The target was bacterial hypoxanthine phosphoribosyltransferase.

Target sequence: MTQLIPMISQEEIKTKVRETGRKISQDYKDKNLVLAGILKGSFIFLSDLTREITIDHEIDLIGVSSYSGTSSTGKITFTKKPDLDLGGKDVLLVEDIVDTGSTLLAIKDYLKSLNPASIKICSLIDKHERRKTDIAVDYACFLLDKGFIVGYGLDYNERYRNLPAIFDLKL

Starting minibinder sequence: RELTENERADKAFRDRRRPYLHASLAFQDILANAKRLGLSDEGKAEVQRLLDEADAGYDRIAEEEFAVSEARR

Structure prediction before any mutation:
């Protein structure tokens, strides 16, 4: 029987997103901030985060897909490349969860070829248990070790993204 | 300012990964356009093999980098 066990409440999320937005605002005060959300999972976090950032900034969206099948794809497959000219910009990647870090490593490598001023990572959740890459999460709202989590943009088979809180999913 | 030894190693790993990523993206573009480019089934299979090799190369370097990073902790 599928169960949703509460892990992080809507109020806890709201508090941490606000705190994180204020810290980003302070750190980027004199920089050319671009928030680059990683679709689809980050869209709710990005929407709330950008409204807590008090300095001027731009928003971009990057779509990547997971690949499986008889014909493999490369390390990343873009469904949407950045639209903005990122040259000289201070890019903050916005992700829902960093687990292995593999996708973000490849995205960072790609973005470096576009000559940004800087690239950093903001994640709603930093989940280190299965980390397989040397990737630093510069801003993390929550640190989790275990659990199969859904809600607030996080999905299982495209379900549960709309839940206002974060739950541990038991199948 | 001068890079630390760790920063130089990080840059070296990035420089080693970058060609594999660019090759992977290029081979993906070729496969996505295989019909327009007139690729035979044999041609598509060869490009797929080169793509798999590029991805494996990237992963090998990323795993090596992670092992070095873990040893520093």

All structures and changes in binding described here were predicted computationally, and none was measured.

The first design combined L21Y and Q28E. In the starting binder, Leu21 lay against the target's Asp109 and Tyr110, while Gln28 touched target Thr73 and Gly74 and hydrogen-bonded to Thr77 and the backbone of Ile76. In predicted binding, the starting binder held a large advantage and remained the current lead. The variant could not be placed on the target with confidence. A bulkier ring at position 21 or a new charge at position 28 may have been responsible, but their effects could not be separated.

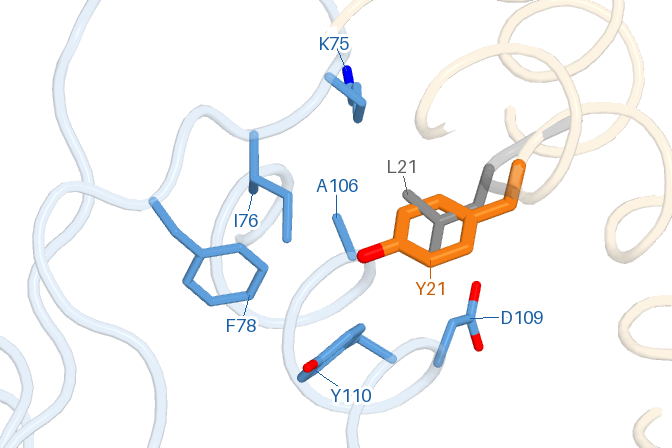
L21Y laid onto the earlier design's pose, with the old side chain in gray, the new one in orange, and target residues including Phe78, Asp109 and Tyr110 in blue. The close-ups each come from a single predicted structure, whose polar contacts are dashed; the discussion ignores those that don't recur across predictions.

F66L replaced a phenylalanine in the binder's second helix that rested on the target loop residues Arg131, Lys132 and Thr133. Following this substitution, the target was predicted to be bound far less well than by the current lead. No reliable binding arrangement emerged, suggesting that leucine, although hydrophobic, could not stand in for the broad aromatic face.

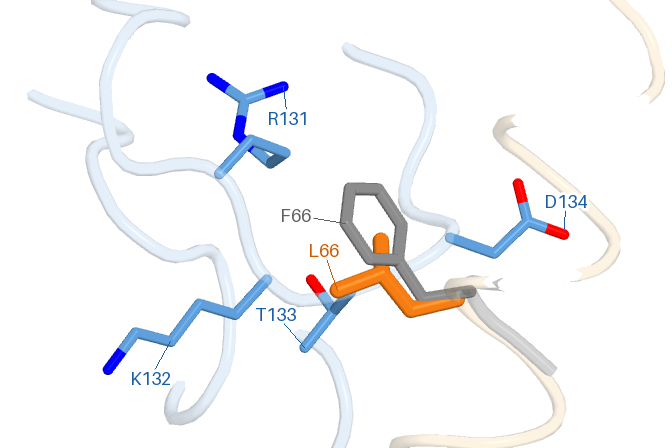
F66L laid onto the earlier design's pose, beside target Arg131, Lys132, Thr133 and Asp134.

The next design paired H22M in the first helix with D52E in the second. Binder His22 only grazed target Ser113, as binder Asp52 did target Ser72. Introducing the pair improved predicted binding, and this design became the current lead. Met22 settled against target Tyr110, whereas Glu52 made no lasting contact. Flexible, nonpolar methionine suits an aromatic neighbour and offered the likelier explanation, although neither substitution was tested alone.

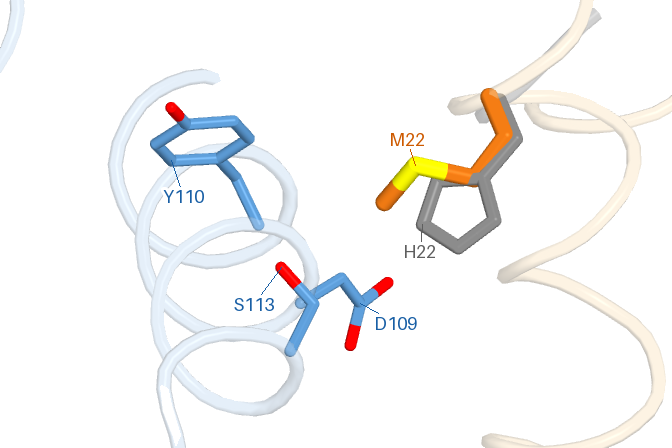
H22M with target Asp109, Tyr110 and Ser113.

R14S changed an arginine in the first helix whose positive charge lay close to that of target Lys112. Grafting it onto the current lead greatly improved the modelled grip on the target, and it was carried forward. Ser14 hydrogen-bonded to target Asp109 and Lys112 and nestled against the lysine, while binder Arg17 gained packing against Asp109. The small hydroxyl side chain probably relieved a repulsion while offering a partner to both charged neighbours.

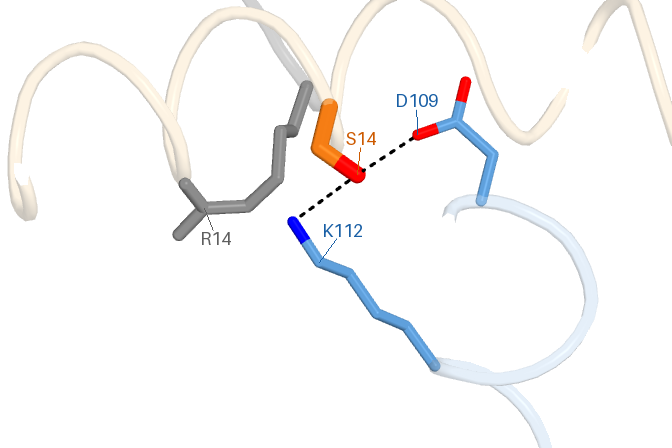
R14S with target Asp109 and Lys112.

D59L replaced an aspartate in the second helix that hydrogen-bonded to target Thr73. Applied to this binder, it was predicted to be roughly neutral for binding and was not retained. Leu59 leaned on the same threonine, and binder Gln28 gained contact with target Tyr67. The added packing may have offset the lost hydrogen bond.

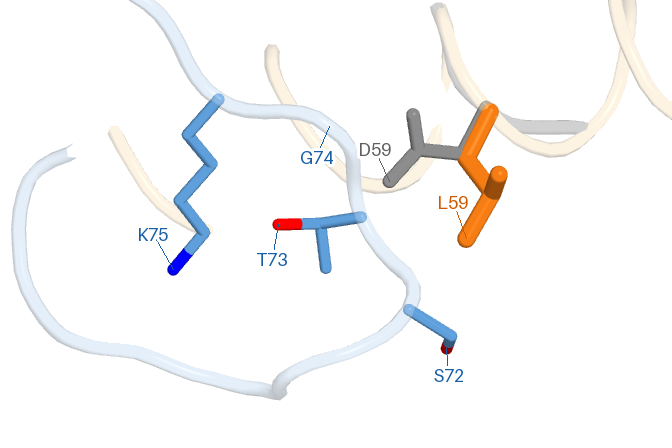
D59L with target Ser72, Thr73, Gly74 and Lys75.

R17M altered an arginine in the first helix that lay against target Leu105 and Asp109 and formed a salt bridge with the latter. The computed comparison of binding strongly favored the current lead. The variant had no dependable position on the target. Methionine preserves much of arginine's nonpolar stem but carries no charge, which pointed to the salt bridge as the important loss.

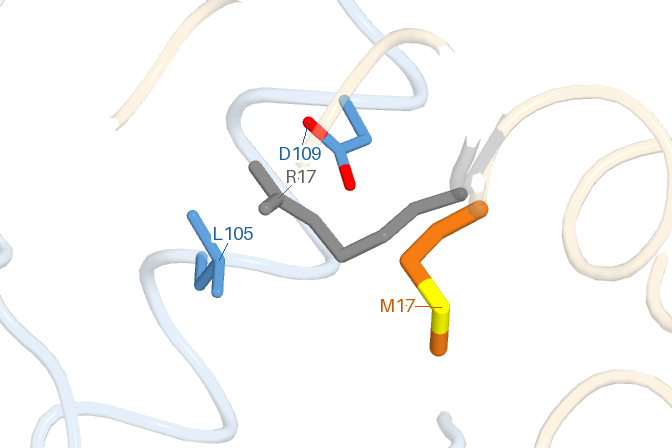
R17M with target Leu105 and Asp109.

S14E exchanged the binder serine that hydrogen-bonded to target Asp109 and Lys112. After this substitution, the target was expected to be bound less well than by the current lead. Glu14 formed a salt bridge with Lys112 but brought its negative charge near Asp109, and binder Arg17 and Arg18 both lost their packing against that aspartate. With opposite charges side by side on the target, arginine and glutamate each apparently met a repulsion that neutral serine avoided.

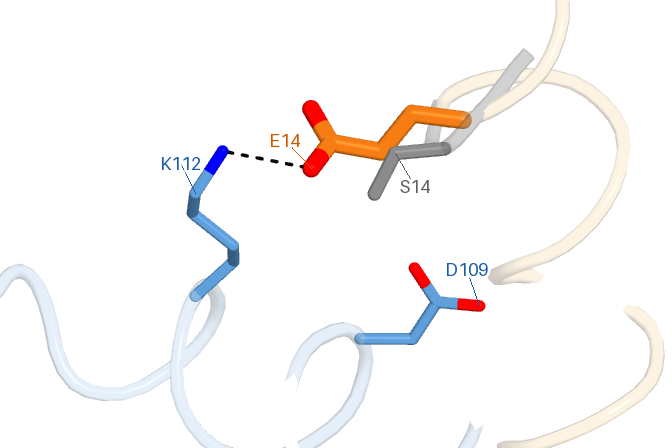
S14E with target Asp109 and Lys112.

F66R replaced the binder ring that covered target Arg131, Lys132 and Thr133. Introducing it brought a decline in predicted binding. Arg66 touched only Lys132. Elsewhere, binder Tyr58 lost its contacts with target Leu105 and met Gly74, while binder Asp55 gained a salt bridge to target Lys75. Reduced coverage of the loop probably contributed to the decline, though the contacts did not explain why the penalty was milder than with leucine.

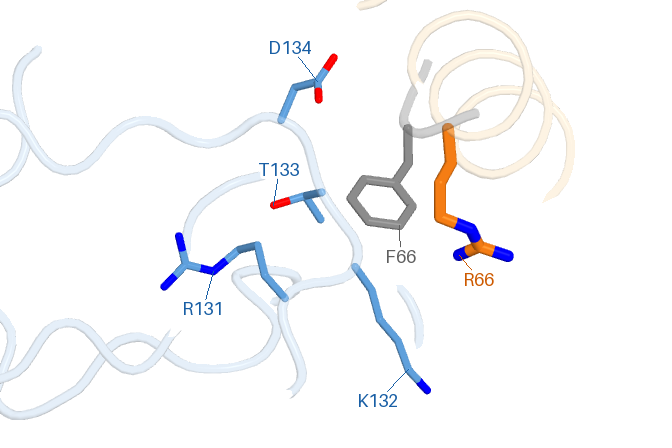
F66R with target Arg131, Lys132, Thr133 and Asp134.

M22N removed the binder methionine that rested on target Tyr110. Grafted onto the current lead, it left the modelled grip essentially unchanged, and Met22 was kept. Asn22 had no persistent partner, binder Leu21 lost contact with target Ala106, and binder Gln28 reached target Tyr67. The methionine contact thus appeared dispensable, which cautioned against crediting it with the earlier gain from H22M and D52E.

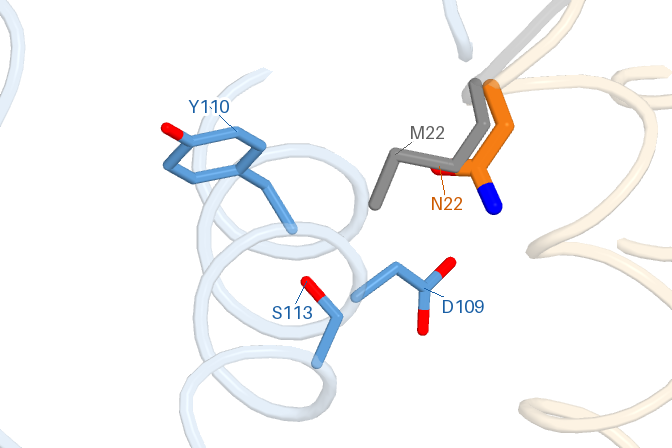
M22N with target Asp109, Tyr110 and Ser113.

L21F enlarged a leucine in the first helix that sat against Ala106, Asp109 and Tyr110 of the target helix. In this binder, it was predicted to be highly detrimental to binding. Phe21 retained Ala106 and Tyr110 and reached target Ile76 and Phe78, but lost Asp109. The ring may have been too bulky to let the helices seat properly, despite its wider reach.

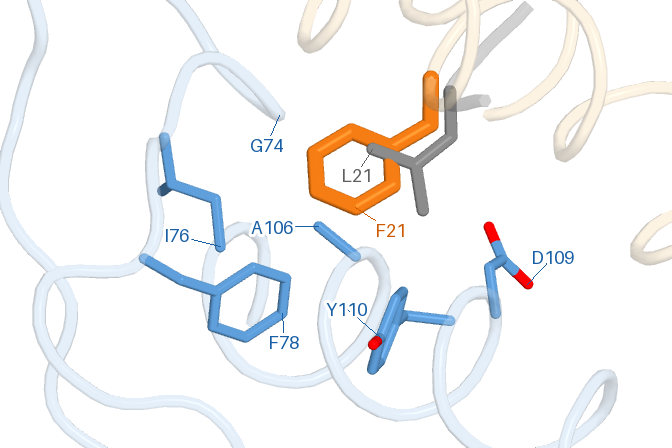
L21F among target residues including Ile76, Phe78, Ala106, Asp109 and Tyr110.

R17F put an aromatic ring in place of the binder arginine that touched target Leu105 and paired with Asp109. Against this variant, the current lead had a large advantage in predicted binding. No convincing complex was obtained, suggesting that a larger hydrophobic surface could not compensate for the missing charge pair.

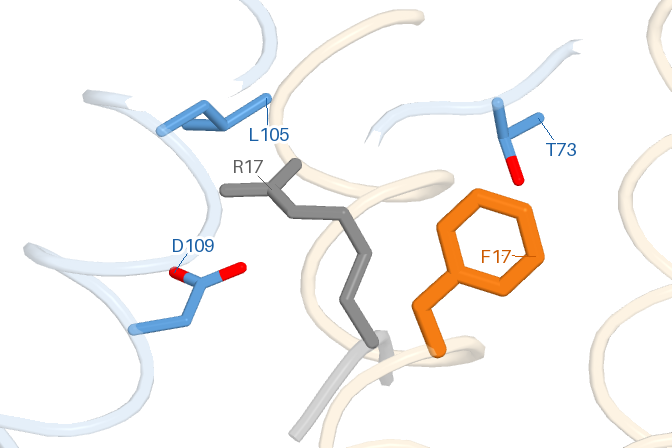
R17F with target Thr73, Leu105 and Asp109.

L21R placed a long, charged side chain where the binder's leucine met target Ala106, Asp109 and Tyr110. Following the change, the target was predicted to be held far more weakly than by the current lead. Arg21 still touched Asp109 and hydrogen-bonded to the backbone of target Gly74, but left Ala106 and Tyr110. Binder Ser14 lost its hydrogen bond to Asp109 and its packing against target Lys112, whose positive charge now lay near binder Arg18. As with phenylalanine, a larger residue seemed to disturb the fit that leucine provided.

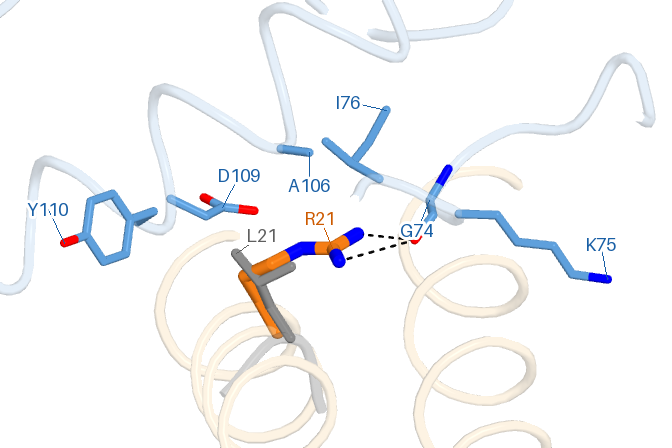
L21R among target residues including Gly74, Ala106, Asp109 and Tyr110.

R17V set a short, branched side chain in place of the binder arginine that spanned target Leu105 and Asp109. Its introduction produced a steep decline in computed binding. The variant's placement on the target was uncertain, as it had been with methionine and phenylalanine. These differently shaped replacements all lacked a positive charge, making loss of the salt bridge the simplest common explanation.

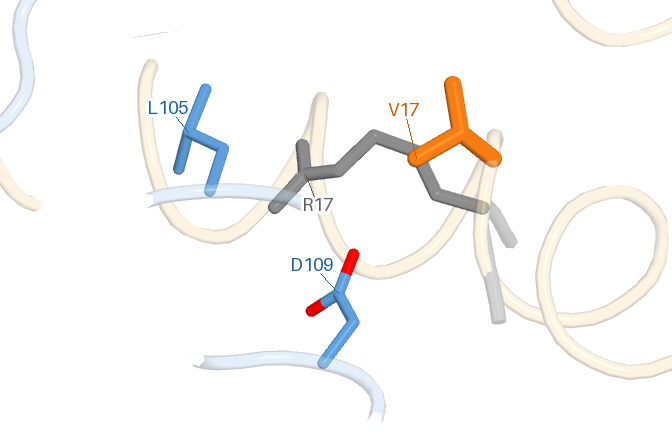
R17V with target Leu105 and Asp109.

G57E added a side chain to a glycine in the second helix that had no regular contact with the target. Grafting it onto the current lead left the predicted grip about the same, and it was not adopted. Glu57 likewise found no stable partner, presumably because the position lay outside the interface.

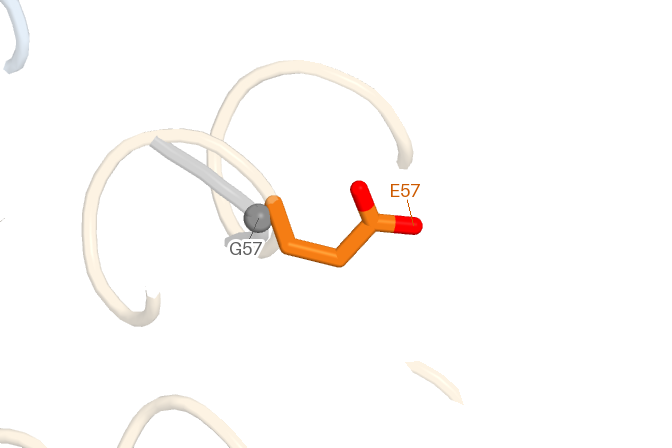
G57E, with no target residue near enough to be drawn.

E65S changed a glutamate in the second helix that pressed against target Asp134, bringing two negative charges together. Applied to this binder, it was predicted to benefit binding, and the design became the current lead. Ser65 only brushed Asp134. Binder Ser69 lost its hydrogen bond to that aspartate, and binder Tyr58 lost one to the backbone of target Leu105. Relief of the repulsion apparently outweighed these losses.

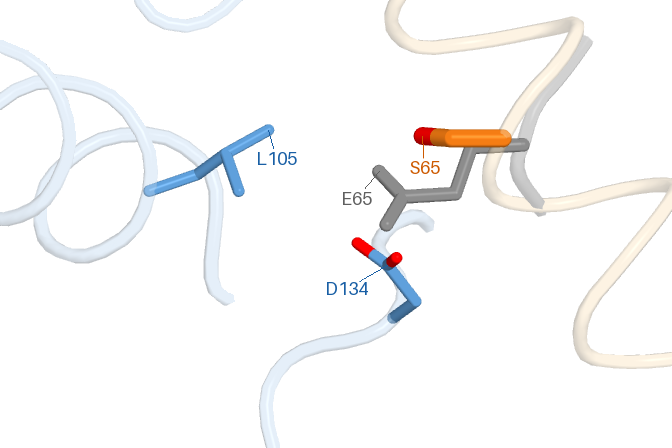
E65S with target Leu105 and Asp134.

D10F replaced an aspartate in the first helix that also lay near the like charge of target Asp134. In modelled binding, the advantage went to the current lead by a wide margin. Phe10 scarcely reached Asp134. Binder Met22 and Phe66 gained contacts with target Ser113 and Leu105, respectively, but binder Ser14 lost its packing against target Lys112. Target Ala106 also lost its contact with binder Leu21 and its backbone hydrogen bond to binder Tyr58. The bulky ring may have shifted the binder at a cost greater than any relief of repulsion.

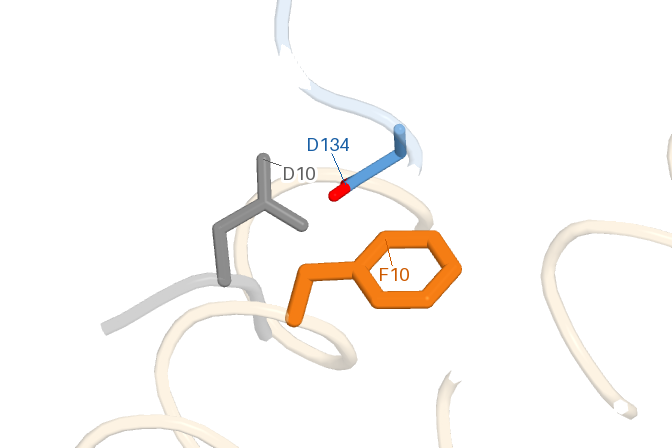
D10F with target Asp134.

The best design overall carried R14S, H22M, D52E and E65S. It formed a confidently modelled interface and was predicted to bind far better than the starting binder.

Final sequence: RELTENERADKAFSDRRRPYLMASLAFQDILANAKRLGLSDEGKAEVQRLLEEADAGYDRIAEESFAVSEARR

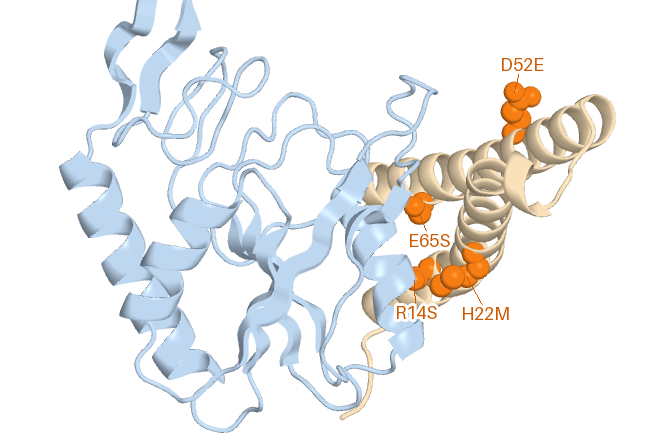
The whole final complex, with the target in pale blue, the binder in pale orange, and side chains that differ from the start as orange spheres.

Taken together, the predictions favored a binder centred on the target helix bearing Asp109 and Tyr110. On the binder's first helix, this meant arginine at position 17 to pair with Asp109, a moderately sized aliphatic leucine at 21, and a small, neutral hydrogen-bonding serine at 14, beside target Asp109 and Lys112. On the second helix, they favored aromatic phenylalanine at 66 across the target loop from Arg131 to Thr133, and a small, uncharged residue at 65 near target Asp134. Binder Leu25, Gln28, Asp55 and Tyr58 supplied further packing and polar contacts but were never varied alone, whereas positions 22, 57 and 59 tolerated the alternatives tried. The predictions argued against either charge at 14, nonpolar replacements at 17, larger residues at 21, loss of the ring at 66, and phenylalanine in place of the binder's Asp10.